# Tuning a nanobody against arsenate reductase

Target sequence, arsenate reductase: MTDNIRIFHNPRCSKSRQTLALIEESGVEPTVIKYLETPPTPEELRDLLTKLDMPARDLLRKGEDAYKENNLSDPQLSDDALIEAMVKFPKLIERPIVAKGDKAIIGRPPERVNTLL

Starting binder, a nanobody (VHH): EVQLVESGGGLVQPGGSLRLSCAASGYTFSRLYFGWYRQAPGKGREFVAAIYTSGSTDYADSVKGRFTISRDNSKNTVYLQMNSLRAEDTAVYYCAARDAYSNSKSYWGQGTQVTVSS

Folding the sequences together gives this model.
């Protein structure tokens, strides 16, 4: 079991930067994963969704071009189809995701990360 | 098994309003995503609106600003408020549901007719 903190980080996102800063200010050195450069596998996404305790649809960013272009608004799409879309188009993934052990949060607002520290 | 019953359809003049209802039973309502779809004669079924377990919504471009989907967990009912109706909105409207946490099958209602005509 790993208890180190992982952050799925987008350096161009202010909430992601603020969340990372809070982790570092607490004295923790997290593993930083630039998920836009190294997208998670479908298995990694399923694991994160379990830790977040949310369905795949709740992780999707609806404002992305890929969301509209792939008709992801259709509620009849399966969970697996949404996960495949997020792997293929990682900009669709809500960020930042912070995971520790069996738990994860989305740093929106960034202060939610404090529940893991 | 989810049972879905639509109501509220009818004949309305252009510019008018209707509110469709979809009563759901046979499942834990709070676990379900809901959608409204419509089908005009000779056309395929078209997505209209969705409401998710979080309460967030999606709309087809053709209905944005005119239609509002909502859900009332206390009545196990989903609504579609349709304002500023146009002739091209004429269709059979179907309520559909799916469990948010699984790859289960989708459930469909029988449909309710909406006709927009002078």

The site centred on the target's loop from S73 to Q76, flanked by charged residues including R57, K62, D79 and D80. The nanobody met it with CDR2, CDR3, Y33 of CDR1 and several framework side chains. All structures and binding effects described here were computed, not measured. Residues are numbered sequentially along each chain, without an antibody numbering scheme.

## 1. G35I, Y52H and T53L

Combining G35I in CDR1 with Y52H and T53L in CDR2 gave lower predicted affinity than the start. Binder Y52 had rested against target R57 and P75, hydrogen bonding to R57 and the S73 backbone, while the other two positions made only glancing contact. The shorter histidine may have missed those bonds, but the variant could not be placed reliably and no change was tested alone.

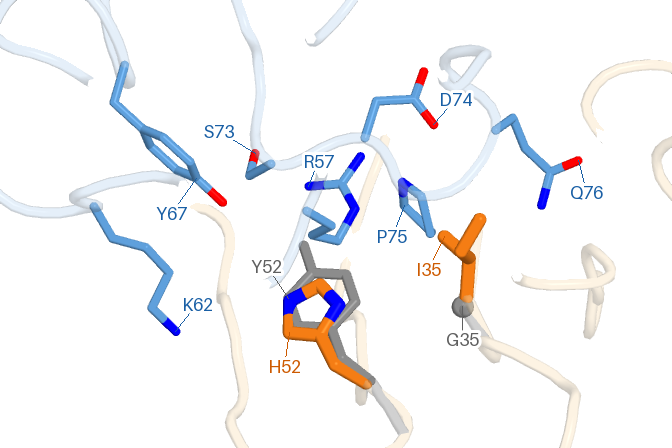
Y52H and G35I overlaid on the earlier pose near target R57, S73 and P75, with old side chains gray, new ones orange and target residues blue. The close-ups each come from a single predicted structure, whose polar contacts are dashed; the text counts only contacts that most of the models share.

## 2. S54G

S54G, in CDR2, came out behind the start in the prediction. The serine had only grazed target D58, and the variant had no dependable pose. So small a contact hardly explained the loss, although glycine may have loosened the loop.

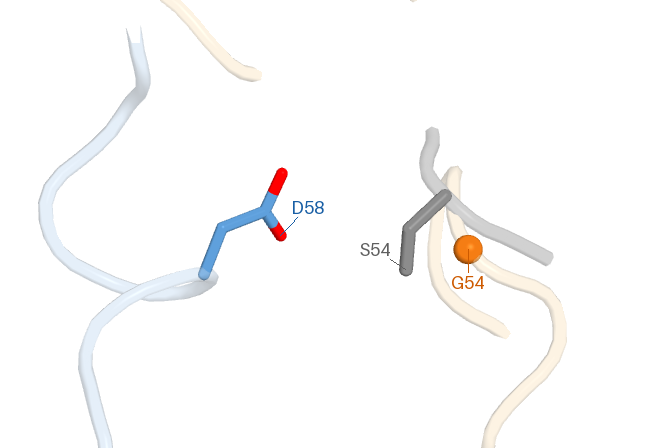
S54G beside target D58.

## 3. S102D

With S102D in CDR3, the nanobody was predicted to bind more weakly than the start. The serine had no lasting contact with the target, and the variant's placement was uncertain, so contacts offered no explanation.

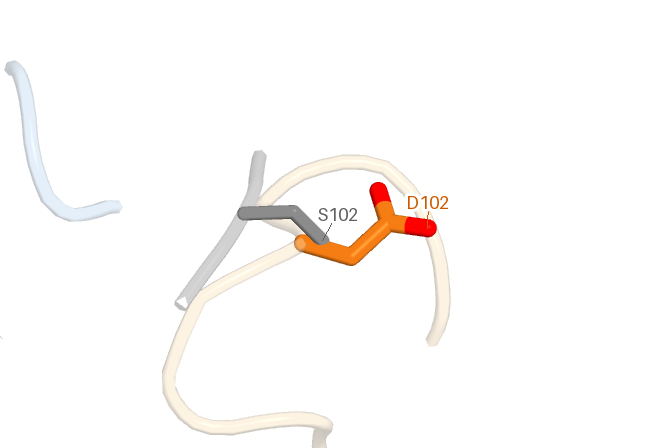
S102D, with no target residue near enough to draw.

## 4. Y52F, S54N and D58N

The CDR2 changes Y52F, S54N and D58N together lowered predicted affinity. Binder D58 had formed a salt bridge with target K62 and a hydrogen bond with target Y67. Asparagine removed the charge needed for that bridge, and phenylalanine removed the hydrogen-bonding hydroxyl of binder Y52. Either loss could have mattered, as could S54N, but no reliable pose emerged.

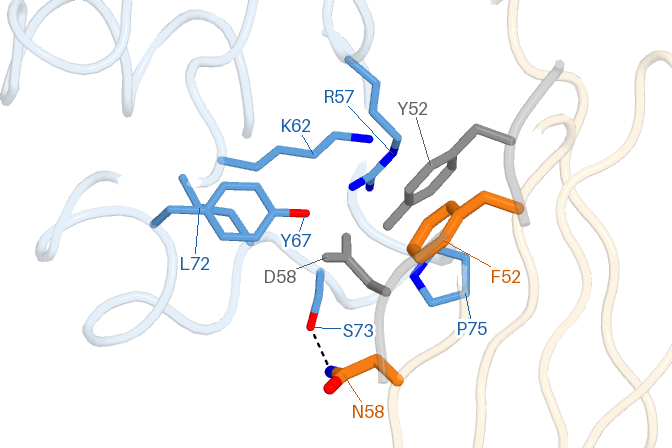
Y52F and D58N among target R57, K62, Y67, S73 and P75.

## 5. Y107R

Y107R, in CDR3, fell behind the start in the prediction. The tyrosine had not engaged the target consistently, and the arginine could not be located with confidence. The cause remained unclear.

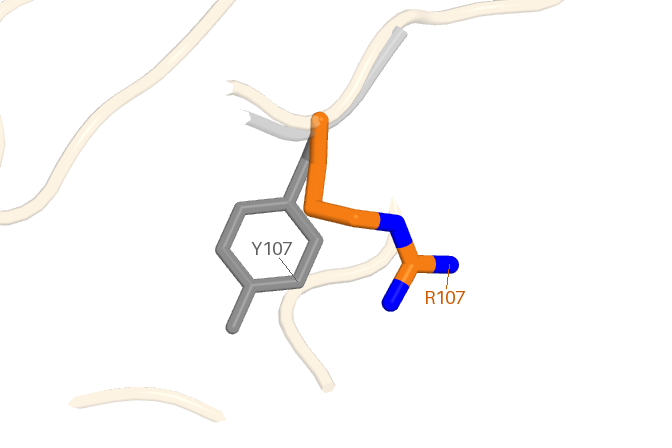
Y107R, with no target residue within drawing distance.

## 6. Y52Q

Predicted affinity was lower with Y52Q alone. Glutamine can form hydrogen bonds, but lacks the reach of tyrosine and the flat ring that had lain against target R57 and P75. Although the new geometry was unresolved, the result suggested that polarity alone was insufficient. A need for both ring and hydroxyl would also fit the histidine and phenylalanine variants.

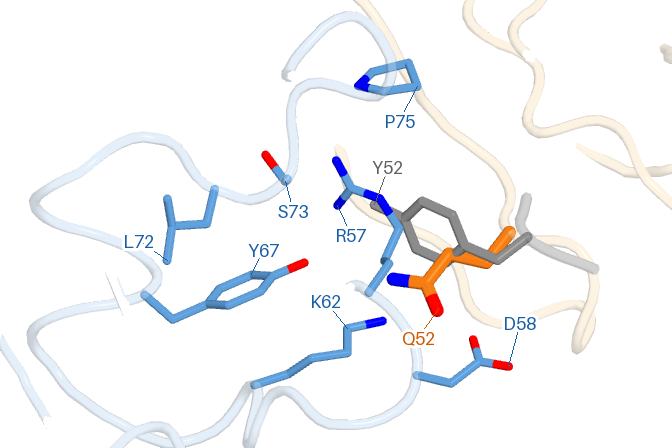
Y52Q near target R57, S73 and P75.

## 7. T53Q

The variant carrying T53Q was predicted to bind more weakly than the start. The threonine had lightly brushed target P55 and D58, and no trustworthy pose showed where glutamine went. Those marginal contacts did not account for the result.

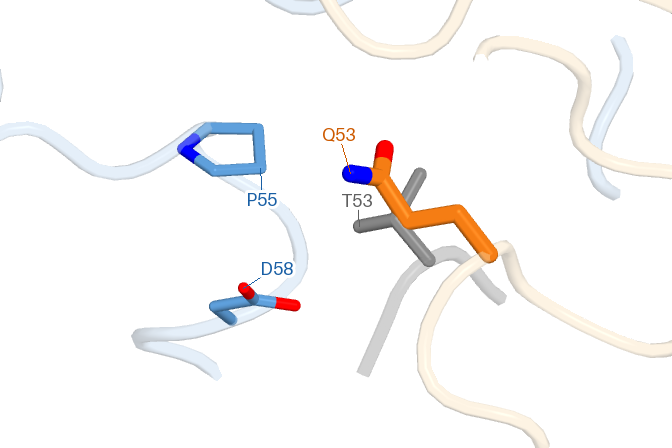
T53Q beside target P55 and D58.

## 8. Y33M, D58N and A100L

Y33M, D58N and A100L, one in each CDR, came out behind in the prediction. Binder Y33 had leaned on target R57, and binder A100 on target P55. Both side chains changed shape, while D58N again removed the charge facing target K62. Their effects could not be separated, and the complex was not modelled convincingly.

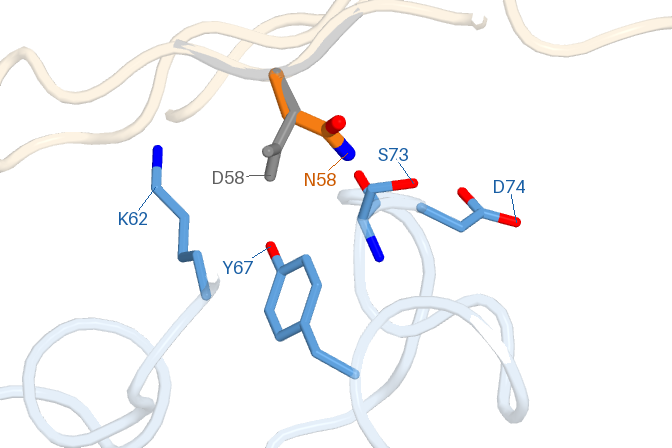
D58N overlaid on the earlier pose, near target K62, Y67, S73 and D74.

## 9. S106L

S106L, in CDR3, left predicted affinity about the same. The serine's hydrogen bond to target Q76 gave way to leucine packing against target P75 and Q76, and binder R98 gained a hydrogen bond to the backbone of target L77. The gains apparently balanced the loss. The start remained the best design so far.

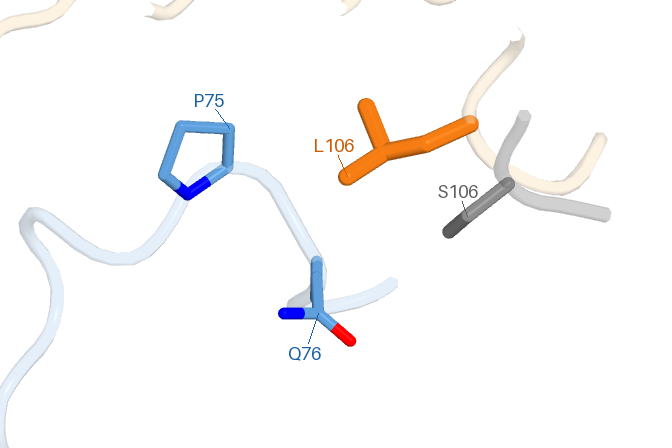
S106L beside target P75 and Q76.

## 10. R98N

R98N, in CDR3, weakened predicted binding. The arginine had lain against target Q76 and hydrogen bonded to its backbone. Asparagine was plausibly too short to do both, though the variant gave no firm pose to confirm this.

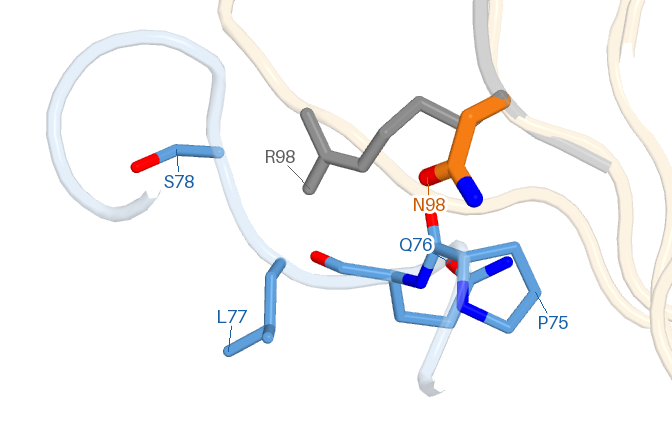
R98N superimposed on the earlier pose, with target P75, Q76, L77 and S78.

## 11. Y33W, F34I and D58N

Predicted affinity dropped when Y33W and F34I in CDR1 were joined by D58N. Tryptophan enlarged the side chain that had met target R57, and isoleucine replaced one that scarcely reached target P75. The binding mode was uncertain. Every variant containing D58N had fallen behind, which implicated the salt bridge to target K62 without isolating it.

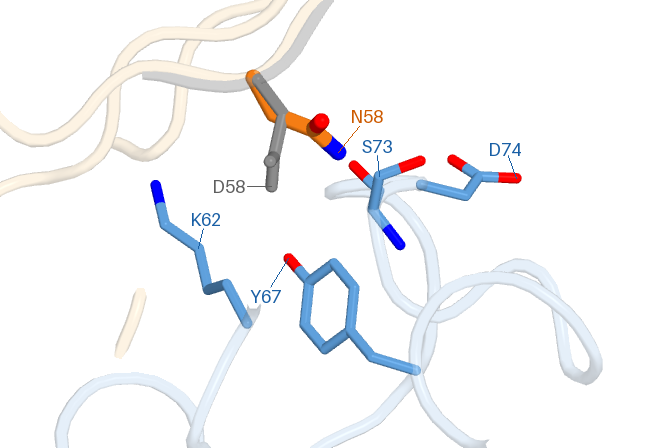
D58N laid onto the earlier pose beside target K62, Y67, S73 and D74.

## 12. Y33N, S56D and S102D

Y33N, S56D and S102D together came out far ahead of the start in the prediction. In CDR2, binder S56 had only skimmed target K62, whereas D56 formed a salt bridge with it, giving that lysine a second acidic partner alongside binder D58. Binder N33 made faint contact with target R57 and P75, as did binder D102 with target D79. Elsewhere, binder R98 gained packing against target S78, and binder A100 eased away from target P55.

The new salt bridge was the most evident explanation, but no variant isolated it. S102D had been unfavorable alone, so it was either outweighed here or acted differently in this company. All three changes were carried forward in the new best design so far.

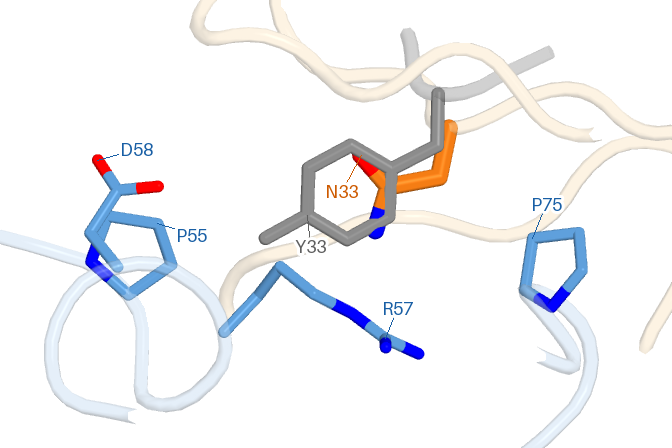
Y33N near target P55, R57, D58 and P75.

## 13. S54G, D56F and D58F

Against the new best design so far, S54G, D56F and D58F gave far lower predicted affinity. Both aspartates that had paired with target K62 became bulky, uncharged rings, and no credible pose remained. Leaving the lysine without those partners probably hurt, although S54G had also been unfavorable alone.

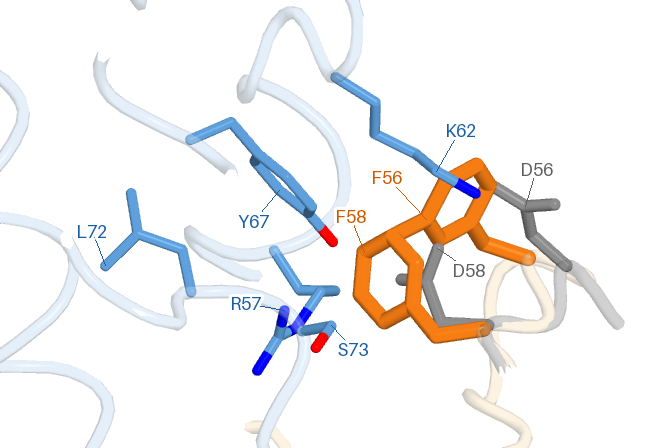
D56F and D58F overlaid on the earlier pose, near target R57, K62, Y67 and S73.

## 14. T53W, A100Y and D102Y

The variant with T53W, A100Y and D102Y was predicted to bind far more weakly. The old side chains had all made slight contact. Binder Y100 now pressed against target P55 and hydrogen bonded to target D58, while W53 and Y102 found no steady partner.

The rest of the interface shifted. Binder F47 traded target P75 for D74, and binder D58 gained a hydrogen bond to target S73. However, the hydrogen bonds from binder Y52 to target R57 and from the binder T57 backbone to target K62 disappeared. The large rings seemed to win new contacts at the expense of more useful ones.

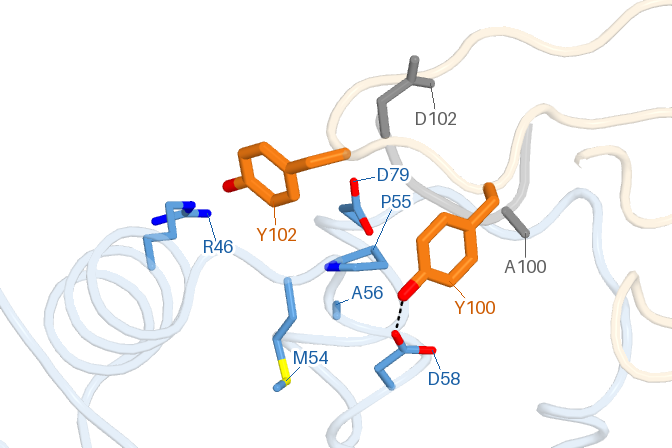
A100Y and D102Y near target P55, D58 and D79, with the old binder laid onto the new pose.

## 15. A50V

A50V, in CDR2, came out far behind in the prediction. The alanine's methyl group had sat against the ring of target P75. The variant could not be positioned reliably, but so large a penalty for a modest increase in size suggested that there was no room for a branched side chain.

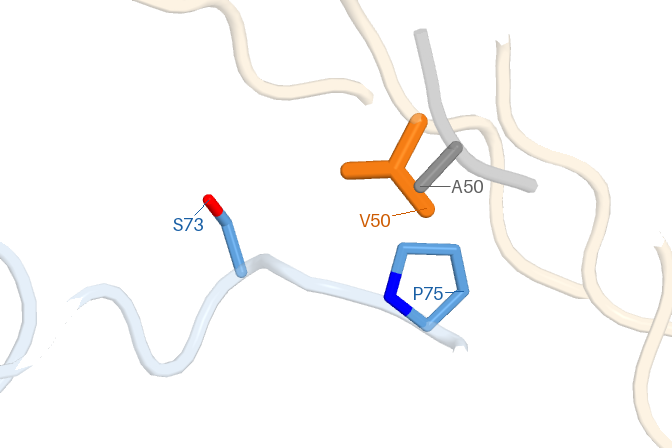
A50V beside target S73 and P75.

## 16. S106A

S106A lowered predicted affinity. Without the hydroxyl, the hydrogen bond to target Q76 was lost and only a light touch remained. Binder A100 regained its packing against target P55, apparently without making up the difference. Unlike leucine earlier, alanine offered little packing of its own in exchange.

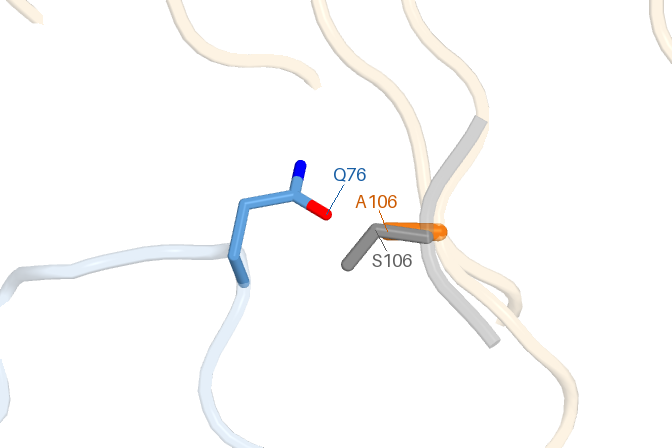
S106A next to target Q76.

## 17. D58I

With D58I alone, predicted binding was far weaker. The binder's aspartate had paired with target K62, hydrogen bonded to Y67 and rested against S73. Isoleucine could supply neither polar interaction, and no dependable pose was found. This single change supported the inference that the position needed an acidic side chain, even with binder D56 nearby.

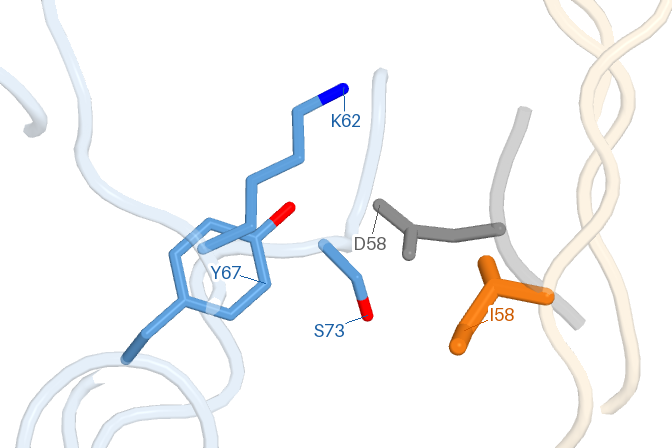
D58I among target K62, Y67 and S73.

## 18. A50D, S54T and D58R

A50D, S54T and D58R put the variant far behind in the prediction. A50D introduced a charge where a methyl group had met target P75, and D58R reversed the charge facing target K62. Both were plausible liabilities, whereas S54T altered only a marginal contact. Their shares of the loss were unknown, as was the new pose.

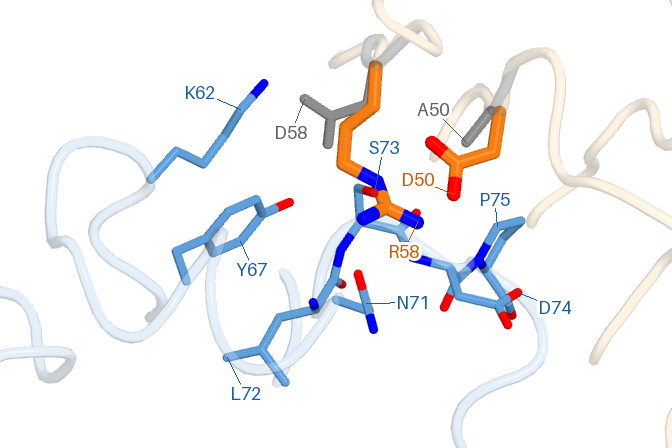
D58R and A50D superimposed on the earlier pose, near target K62, Y67, S73 and P75.

## 19. S106G

With S106G, the nanobody was predicted to bind more tightly than the best design so far, and the change was kept. Like alanine, glycine gave up the hydrogen bond to target Q76 and only brushed that residue. This time, however, binder W108 recovered the packing against Q76 that it had shown at the start. Glycine's small size or flexible backbone may have let its neighbours settle closer. Across leucine, alanine and glycine, the hydrogen bond appeared dispensable when other packing around target Q76 replaced it.

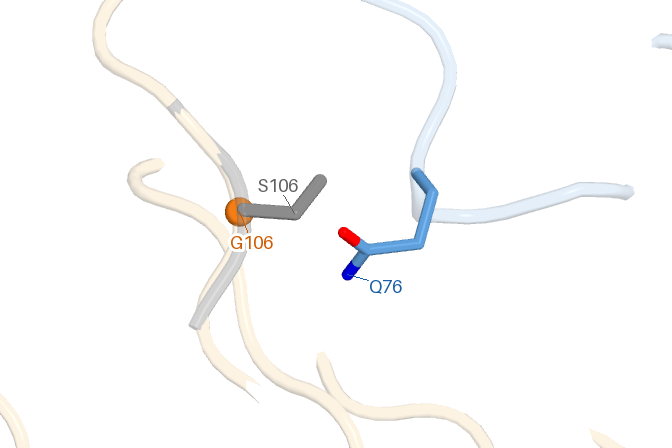
S106G next to target Q76.

## The final design and what the target favors

The best design overall: EVQLVESGGGLVQPGGSLRLSCAASGYTFSRLNFGWYRQAPGKGREFVAAIYTSGDTDYADSVKGRFTISRDNSKNTVYLQMNSLRAEDTAVYYCAARDAYDNSKGYWGQGTQVTVSS

It carried Y33N, S56D, S102D and S106G, and its predicted affinity was far higher than that of the start. The interface was modelled with moderate confidence.

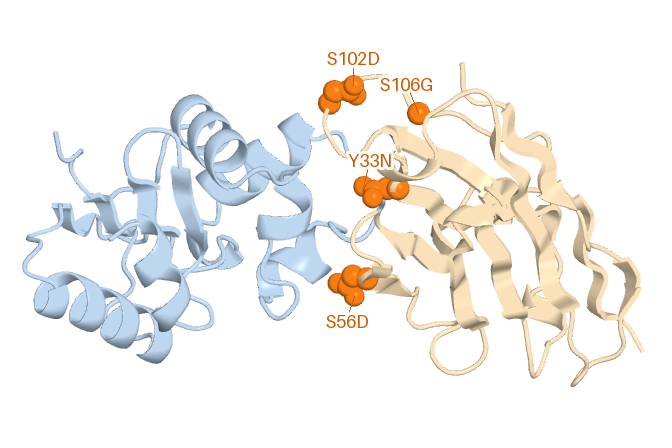
The final complex, with the target pale blue, the binder pale orange and side chains that differ from the start as orange spheres.

Around target K62, the predictions favored negative charge. Binder D56 and D58 both formed salt bridges with it, and the T57 backbone added a hydrogen bond. The evidence was firmer for D58, because position 56 only ever changed alongside others.

Around target P75, they favored a small alanine at binder position 50 and a tyrosine at 52, which also reached target R57. Framework aromatics Y37 and F47 completed this surface but were never varied. At target Q76, they favored the long arginine at binder position 98 and glycine at 106, with binder A96, A97 and W108 also in contact. Binder Y101 and N103, both untested, extended the interface to target P55, D79 and D80.

The predictions argued against neutral or positive side chains at binder position 58, bulk or charge at 50, shorter replacements at 52 and 98, and several large rings added at the rim. Even lightly engaged positions such as 53, 54 and 107 were not free to change. Overall, they favored a binder that offered acidic partners to target K62 and fitted closely around P75 and Q76 without crowding them.